# Substitutions in a nanobody against an anti-sigma B factor antagonist

The target is an anti-sigma B factor antagonist from Rhodocyclales: MPGSGTQQMTPVGGITIYNAGELKAQLLQRLEETELLELDLSRVDELDSAGLQVLVLAKREAQRRQRHLAIVAHSAEVQEVFDLLGLARWFGDPMLMHADSHRAAAAREA

The starting binder is a 120-residue nanobody (VHH): EVQLLESGGGEVQPGGSLRLSCAASGFTMSKDIMSWYRQAPGKQREWVSVILLDEFTDYAESVKGRFTISRDNAKNTLYLQMSSLRAEDTAVYYCARLASRNLGHAPPSWGQGTLVTVKP

Predicted starting complex, target first:
């Protein structure tokens, strides 16, 4: 049943000009198959402009298709880029507040 | 070699408008991510707006609906159209360039800044 449920993708390594086209194709295919696609970027250690553009385009395409693409975790590399460009909020989704609550509880364990 | 020169700042009444310009040299603006930042006295520099290669734009929540980023690739110039200005918009505004191949590893190239003052 297309468009049901939630799937997660966890890219490892770089998201760069050398593999951005392949990642784009994978993201768009998954968005046809599920209502919510969660990206775990915690294992991404390199991000260039081509990679960032793919992430932005995929999010815009999800919105056009009335689907959801959300980033649920960031590596330090990705977080620095997103902070510089103010994109973390744009990629965030209020429906992922369960993940936010879990992260907030973990952060307050000290 | 890379240079960014902001202009268009000044004093304006609340509710007024200003258009900031950032003339670039030493690189082709259409191939890089361009952004505006601002820094009020005693505050940290904060992100204001971004424009990507495909003309995707986004804005800080505090300025969304009031500010518009754009660029003229023929003039190699970035713009920030500001309207409905408020006292809290008073800051030095900086143009920034993020090179595509060094994203996240190298600091942005910064302009010298242009002061916007919104007077009561």
């Amino acid at each position: 049943m297309p468009g049901s449920g939630t799937q997660q993708m966890t890219p490892v390594g770089g998201i760069t000009i050398y593999n951005a086209g392949e990642l784009k194709a994978q993201l768009l295919q998954r968005l046809e198959e599920t209502e919510l696609l969660e990206l775990d970027l915690s294992r991404v250690d390199e991000l260039d402009s081509a990679g960032l553009q793919v992430l932005v385009l995929a999010k815009r395409e999800a919105q056009r298709r009335q689907r959801h693409l959300a980033i649920v975790a960031h590596s330090a590399e990705v977080q620095e880029v997103f902070d510089l460009l103010g994109l973390a909020r744009w990629f965030g989704d209020p429906m992922l507040m369960h993940a936010d609550s879990h992260r907030a509880a973990a952060a307050r364990e000290a | 070699e890379v240079q960014l020169l902001e202009s268009g700042g000044g004093e304006v009444q609340p509710g007024g408008s200003l258009r900031l310009s950032c003339a670039a040299s030493g690189f082709t603006m259409s191939k890089d991510i361009m952004s505006w930042y601002r820094q009020a006295p005693g505050k940290q520099r904060e992100w204001v707006s971004v424009i990507l290669l495909d003309e995707f734009t986004d804005y800080a929540e505090s300025v969304k609906g009031r500010f518009t980023i754009s660029r003229d690739n023929a003039k190699n110039t970035l713009y920030l159209q500001m309207s409905s200005l408020r006292a809290e918009d008073t800051a030095v505004y900086y143009c920034a360039r993020l090179a595509s191949r060094n994203l996240g590893h190298a600091p942005p190239s910064w302009g010298q800044g242009t002061l916007v003052t919104v007077k009561p």

Residues are numbered sequentially along each chain, not by an antibody scheme. All structures and binding outcomes here are computed, and none has been measured.

The site is mostly helical, with hydrophobic target residues such as L52, V56, V81, L84, L85 and W90 alongside polar and charged ones. The nanobody's CDR2 loop meets target Q53, V56, R60 and W90, while CDR3 reaches target D48, S49, L52, E77, V81 and L85. Binder framework residues Y37 and W47 hydrogen-bond to the target backbone at L84 and L85, respectively.

Each mutant is built on, and compared with, the best design so far, called the baseline.

## V50D

With V50D in place, predicted binding is weaker than for the starting design. Binder V50, in CDR2, only grazes target L85, and the mutant cannot be placed reliably on the target. A plausible inference is that a carboxylate is costly to bury beside a leucine, where it gives up water without gaining a partner. V50 stays.

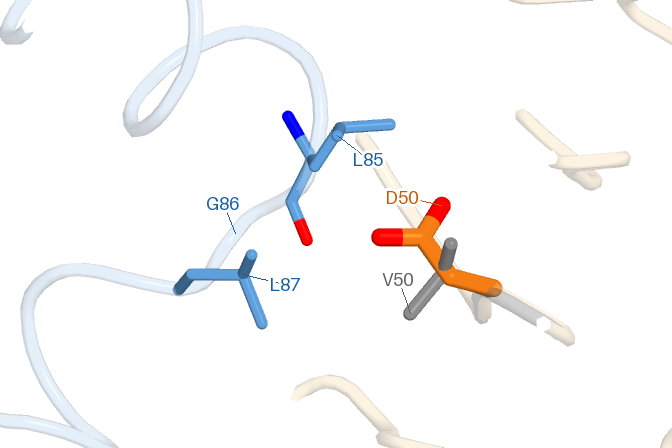
V50D laid onto the earlier pose, with the old side chain in gray, the new one in orange and target L85, G86 and L87 in blue. Throughout, dashed lines are the polar contacts of just the one model drawn; some don't hold up in repeat predictions, and the text doesn't count them.

## G104L

The predicted affinity conferred by G104L exceeds that of the baseline. The CDR3 glycine merely brushes target E77, E80 and V81. Leucine rests against target D45, E46, L47, E77 and V78, and neighboring binder L103 gains contact with target L47.

The larger side chain probably fills space that glycine leaves empty. Even acidic residues offer nonpolar surface, through the carbons leading to their carboxylates. G104L joins the baseline.

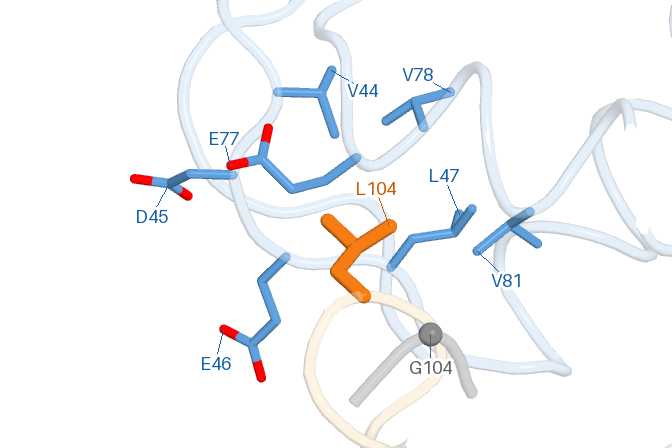
G104L among target V44, D45, E46, L47, E77, V78 and V81.

## L53Q

L53Q is predicted to leave binding essentially unchanged. In CDR2, binder L53 lies against target S49 and Q53, whereas the glutamine instead hydrogen-bonds to target S49. The new bond seems to roughly offset the lost packing, and the baseline keeps its leucine.

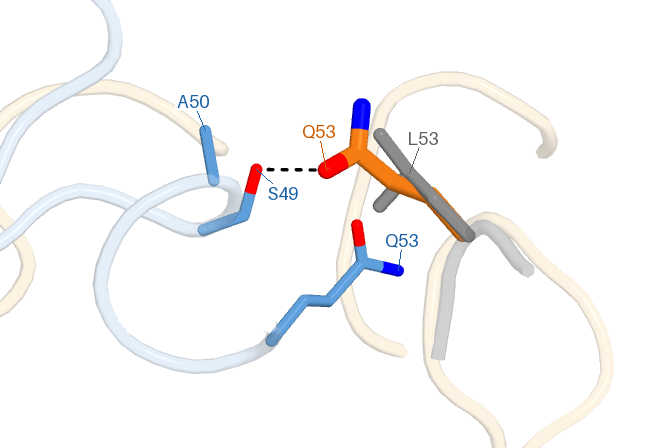
L53Q near target S49, A50 and Q53, with the old binder laid onto the new pose.

## L53S/L103N

The L53S/L103N mutant is expected to bind the target far worse. In the baseline, binder L53 touches target S49 and Q53. Binder L103, in CDR3, nestles among target L47, D48, L52 and V81, and shares a backbone hydrogen bond with L47.

The mutant has no dependable modelled placement, so its contacts are unknown. Replacing both leucines with polar residues plausibly costs hydrophobic burial, but the effect cannot be assigned to either alone. Neither is kept.

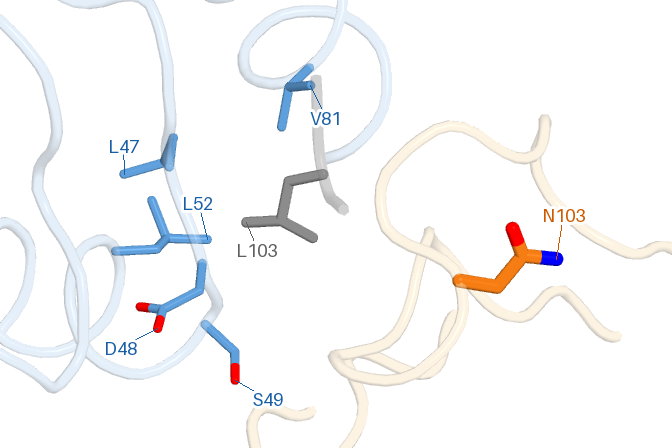
L103N laid onto the earlier pose, beside target L47, D48, S49, L52 and V81.

## L98I/L103Y

The L98I/L103Y mutant should bind less tightly than the baseline, according to the prediction. Binder L98, in CDR3, contacts target L84 and L85, but isoleucine reaches only L85. Tyrosine at 103 keeps the backbone bond to target L47 and the contacts with D48, L52 and V81, while trading packing against L47 for S49.

Both new side chains may fit the target's leucines less well, though their separate effects are unresolved here. The baseline stands.

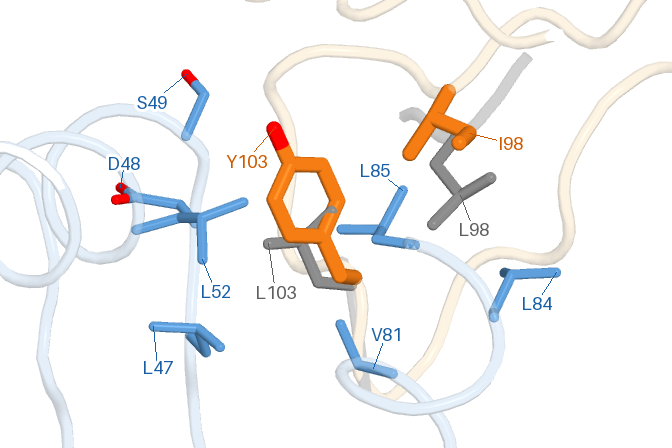
L98I/L103Y with target L47, D48, S49, L52, V81, L84 and L85.

## F56Y

Compared with the baseline, the binder carrying F56Y shows no real change in computed affinity. Either ring at this CDR2 position lies against target V56, R60 and W90, which suggests that the hydroxyl adds little. Elsewhere, binder H105 gains a hydrogen bond to the backbone of target D45, without evident benefit. F56 stays.

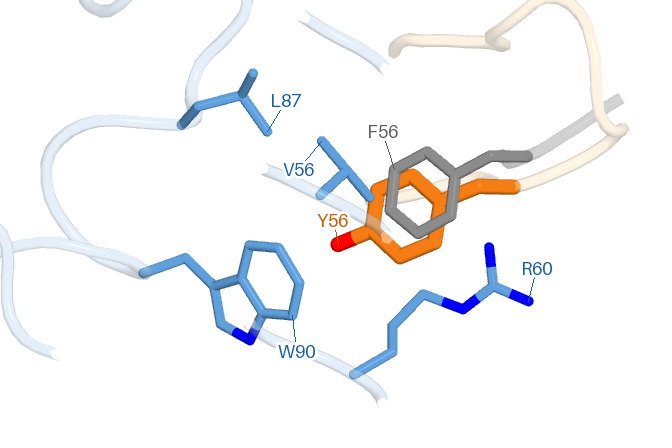
F56Y beside target V56, R60, L87 and W90.

## D58H

With D58H in place, predicted binding is far stronger than for the baseline. Binder D58, in CDR2, makes only glancing contact with target W90 in the baseline, while histidine settles against both L87 and W90.

A flat, largely neutral ring probably suits this hydrophobic patch better than a small, charged group that prefers water. Removing the charge and adding the ring could both contribute. D58H is carried forward.

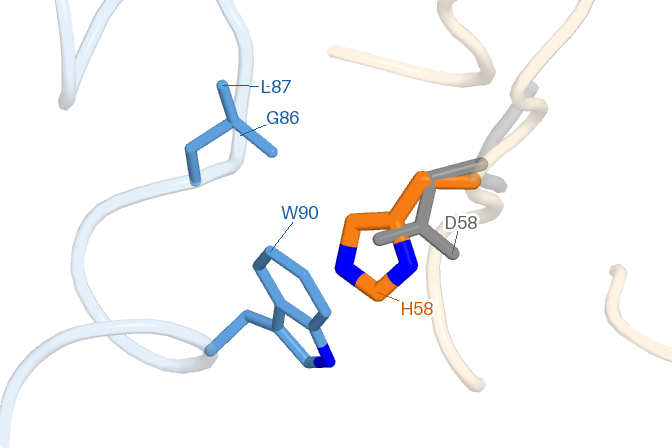
D58H beside target G86, L87 and W90.

## I33Q/S100N

The modelled affinity of I33Q/S100N about equals that of the baseline. Binder I33, in CDR1, contacts target S49 and L85, whereas glutamine hydrogen-bonds to S49 and touches target L52 and L85. In CDR3, asparagine at 100 keeps serine's hydrogen bonds to target S49, which makes sense for bonds that use the backbone.

Binder V50 also gains contact with target L85, while binder H58 loses target L87. These shifts may cancel or may each be minor. Neither substitution is kept.

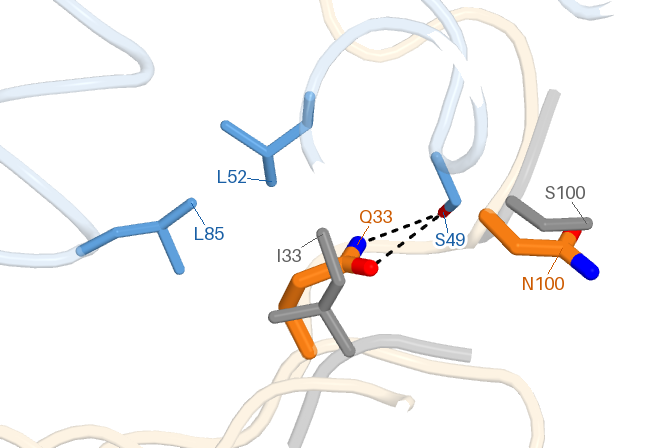
I33Q/S100N with target S49, L52 and L85.

## L103Y/L104H

L103Y/L104H is predicted to weaken binding. Tyrosine at 103 still touches target L47, D48 and V81, but loses target L52 and the backbone bond to L47. Histidine at 104 only skims target D45 and E77, where leucine engages these along with E46, L47, V78 and V81.

Rigid, more polar rings seem to fit this stretch of CDR3 less snugly, although either could be responsible. Both leucines stay.

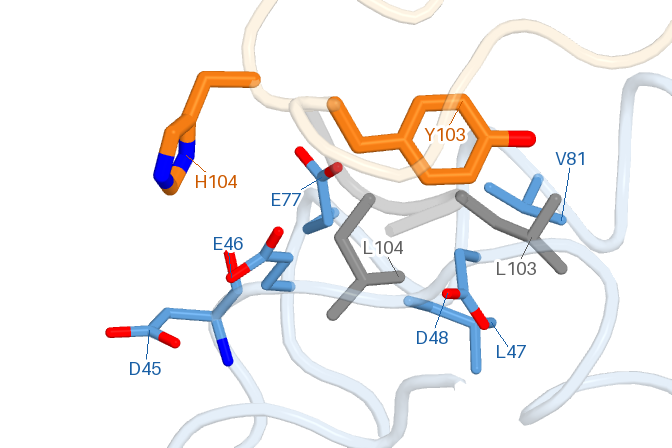
L103Y/L104H near target D45, E46, L47, D48, E77 and V81, with the old binder laid onto the new pose.

## H58Y

For H58Y, the expected result is about the same binding. Tyrosine keeps histidine's contact with target W90 but not the one with L87. This suggests that a ring against W90, or simply the absence of aspartate's charge, matters more than reaching L87. H58 remains.

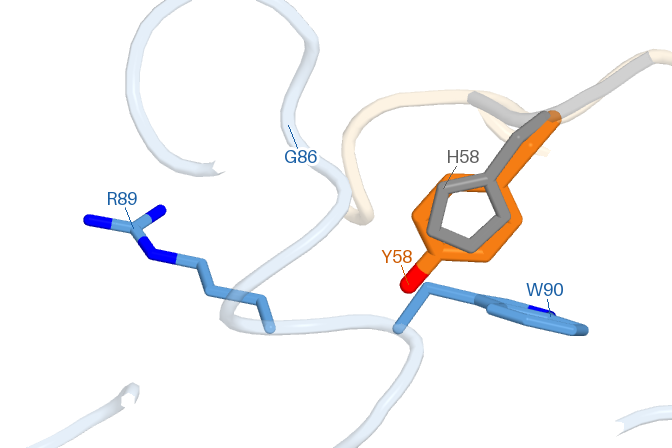
H58Y near target G86, R89 and W90, with the old binder laid onto the new pose.

## L53V

The L53V mutant is predicted to bind more tightly than the baseline. Leucine's packing against target S49 and Q53 gives way to a hydrogen bond from the valine backbone to target Q53. Binder V50 gains contact with target L85, and binder I33 loses target S49.

A more compact side chain may let CDR2 sit more comfortably against the helix, even with less packing of its own. L53V enters the baseline.

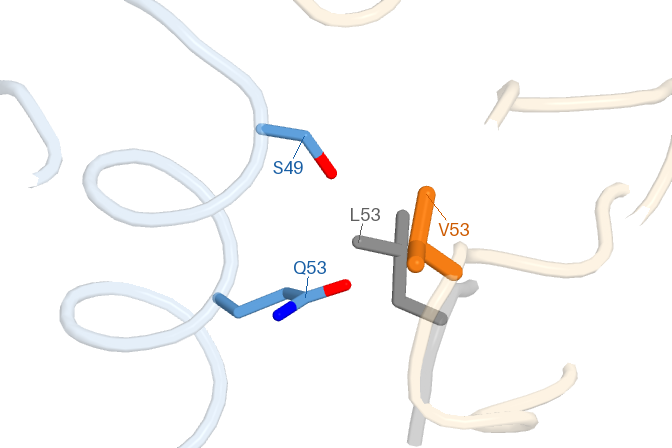
L53V beside target S49 and Q53.

## V53P

Relative to the baseline, V53P shows essentially no change in predicted affinity. Proline, which has no backbone NH, leans on target Q53 without valine's hydrogen bond, and binder V50 loses contact with target L85.

Neither interaction therefore looks essential. Compactness, which valine and proline share and leucine and glutamine lack, is the more consistent reading of this position. V53 is retained.

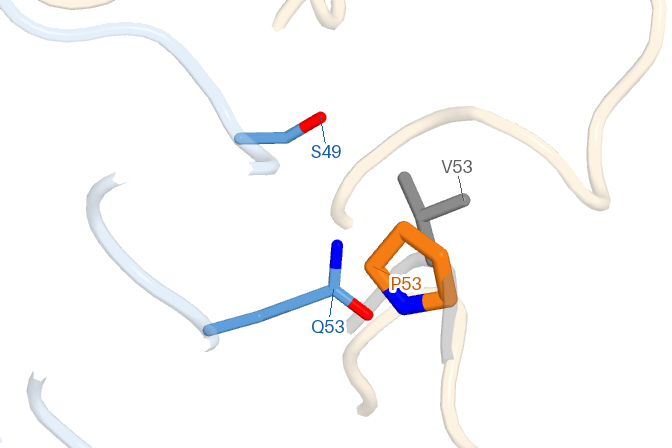
V53P beside target S49 and Q53.

## R101D

With R101D in place, computed binding is about the same as for the baseline. Binder R101, in CDR3, has only marginal contact with target L47 and D48, and aspartate only with D48. Reversing a charge near an acidic residue could matter, but this side chain probably lies mostly in solvent. R101 stays.

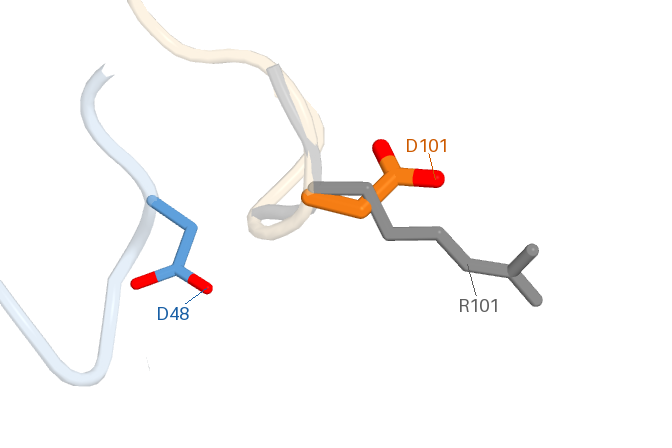
R101D near target D48.

## F56M

The predicted affinity of F56M trails that of the baseline. Methionine preserves the contacts with target V56 and R60 but loses W90, and binder V50 loses target L85.

Phenylalanine and tyrosine both reach W90 and fare alike, so this position appears to favor an aromatic ring over a flexible hydrophobic chain. F56 is kept.

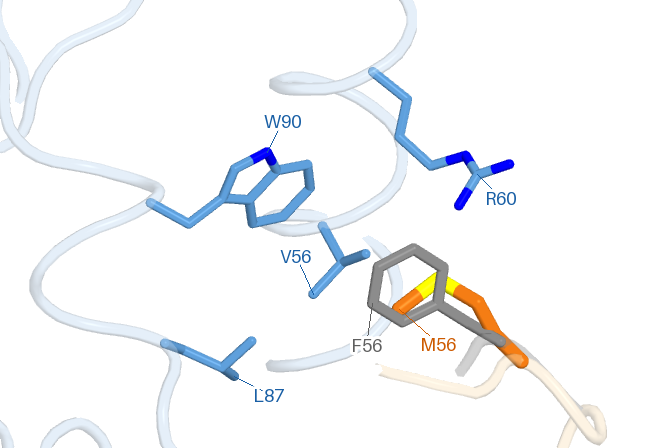
F56M beside target V56, R60, L87 and W90.

## K31D/L98F

K31D/L98F is predicted to strengthen binding. Neither lysine nor aspartate at CDR1 position 31 makes a lasting target contact. Binder L98 touches only target L85 in this baseline, whereas phenylalanine spans L84 and L85. Meanwhile, binder I33 and V50 lose target L85, and binder L103 loses target V81.

Broader coverage by the ring is a plausible explanation, but no mutant separates it from an indirect effect of the charge change at 31. Both substitutions are carried forward.

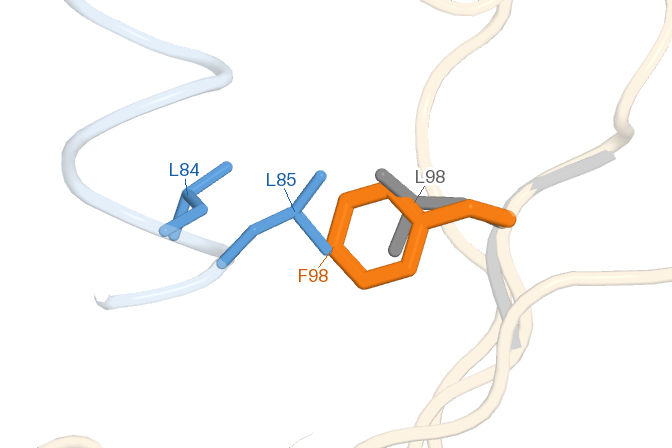
L98F beside target L84 and L85.

## L103Y

On its own, L103Y is expected to make binding worse. Leucine's backbone bond to target L47 and its packing with target L47, D48 and L52 all disappear. Tyrosine instead touches and hydrogen-bonds to target E46. Elsewhere, binder V53 gains packing with target Q53, and binder H58 bonds to the backbone of target G86.

These gains apparently do not compensate. Tyrosine's contacts differ among the mutants that carry it, yet each has weaker predicted binding, suggesting that the ring fits poorly where leucine sits. L103 stays.

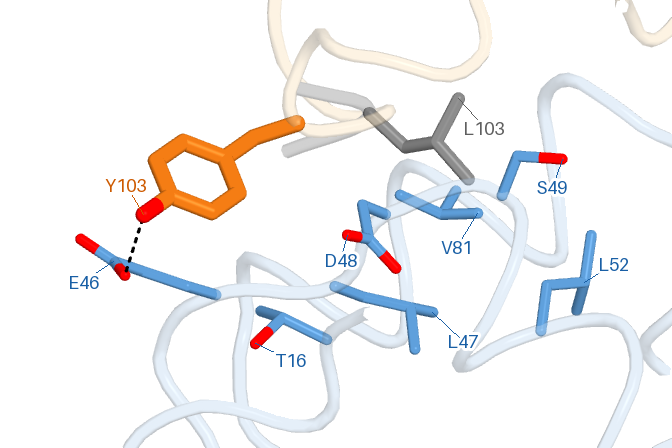
L103Y with target T16, E46, L47, D48, S49, L52 and V81.

## The final design: K31D/L53V/D58H/L98F/G104L

The best design overall is: EVQLLESGGGEVQPGGSLRLSCAASGFTMSDDIMSWYRQAPGKQREWVSVILVDEFTHYAESVKGRFTISRDNAKNTLYLQMSSLRAEDTAVYYCARFASRNLLHAPPSWGQGTLVTVKP

Its predicted binding is far stronger than that of the starting nanobody, and its interface is modelled with confidence.

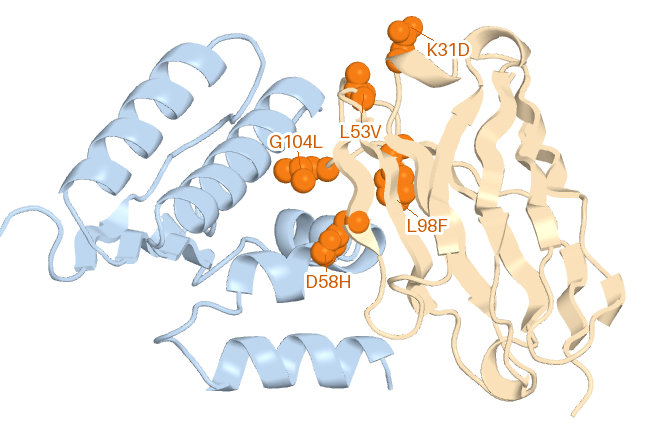
The final complex, with the target in pale blue, the binder in pale orange and the side chains that differ from the start as orange spheres.

## What this target wants from a binder

In CDR3, the predictions favor leucines at 103 and 104, the first against target L47, D48 and L52, the second bridging the target's D45 to L47 loop and the helix bearing E77, V78 and V81. They also favor binder F98 over target L84 and L85, though it is tested only together with D31.

In CDR2, they favor rings against target W90: phenylalanine or tyrosine at 56, and histidine or tyrosine at 58. Binder position 53 does best with a compact valine or proline. Binder Y37, W47 and S100 hydrogen-bond to the target backbone in both the starting and final models, although the first two are never varied.

The predictions argue against aspartate at binder positions 50 and 58, methionine at 56, tyrosine at 103 and glycine at 104. Paired substitutions also cast doubt on asparagine at 103 and histidine at 104. Overall, they favor well-fitted nonpolar and aromatic surfaces, while extra side-chain hydrogen bonds bring no clear gain.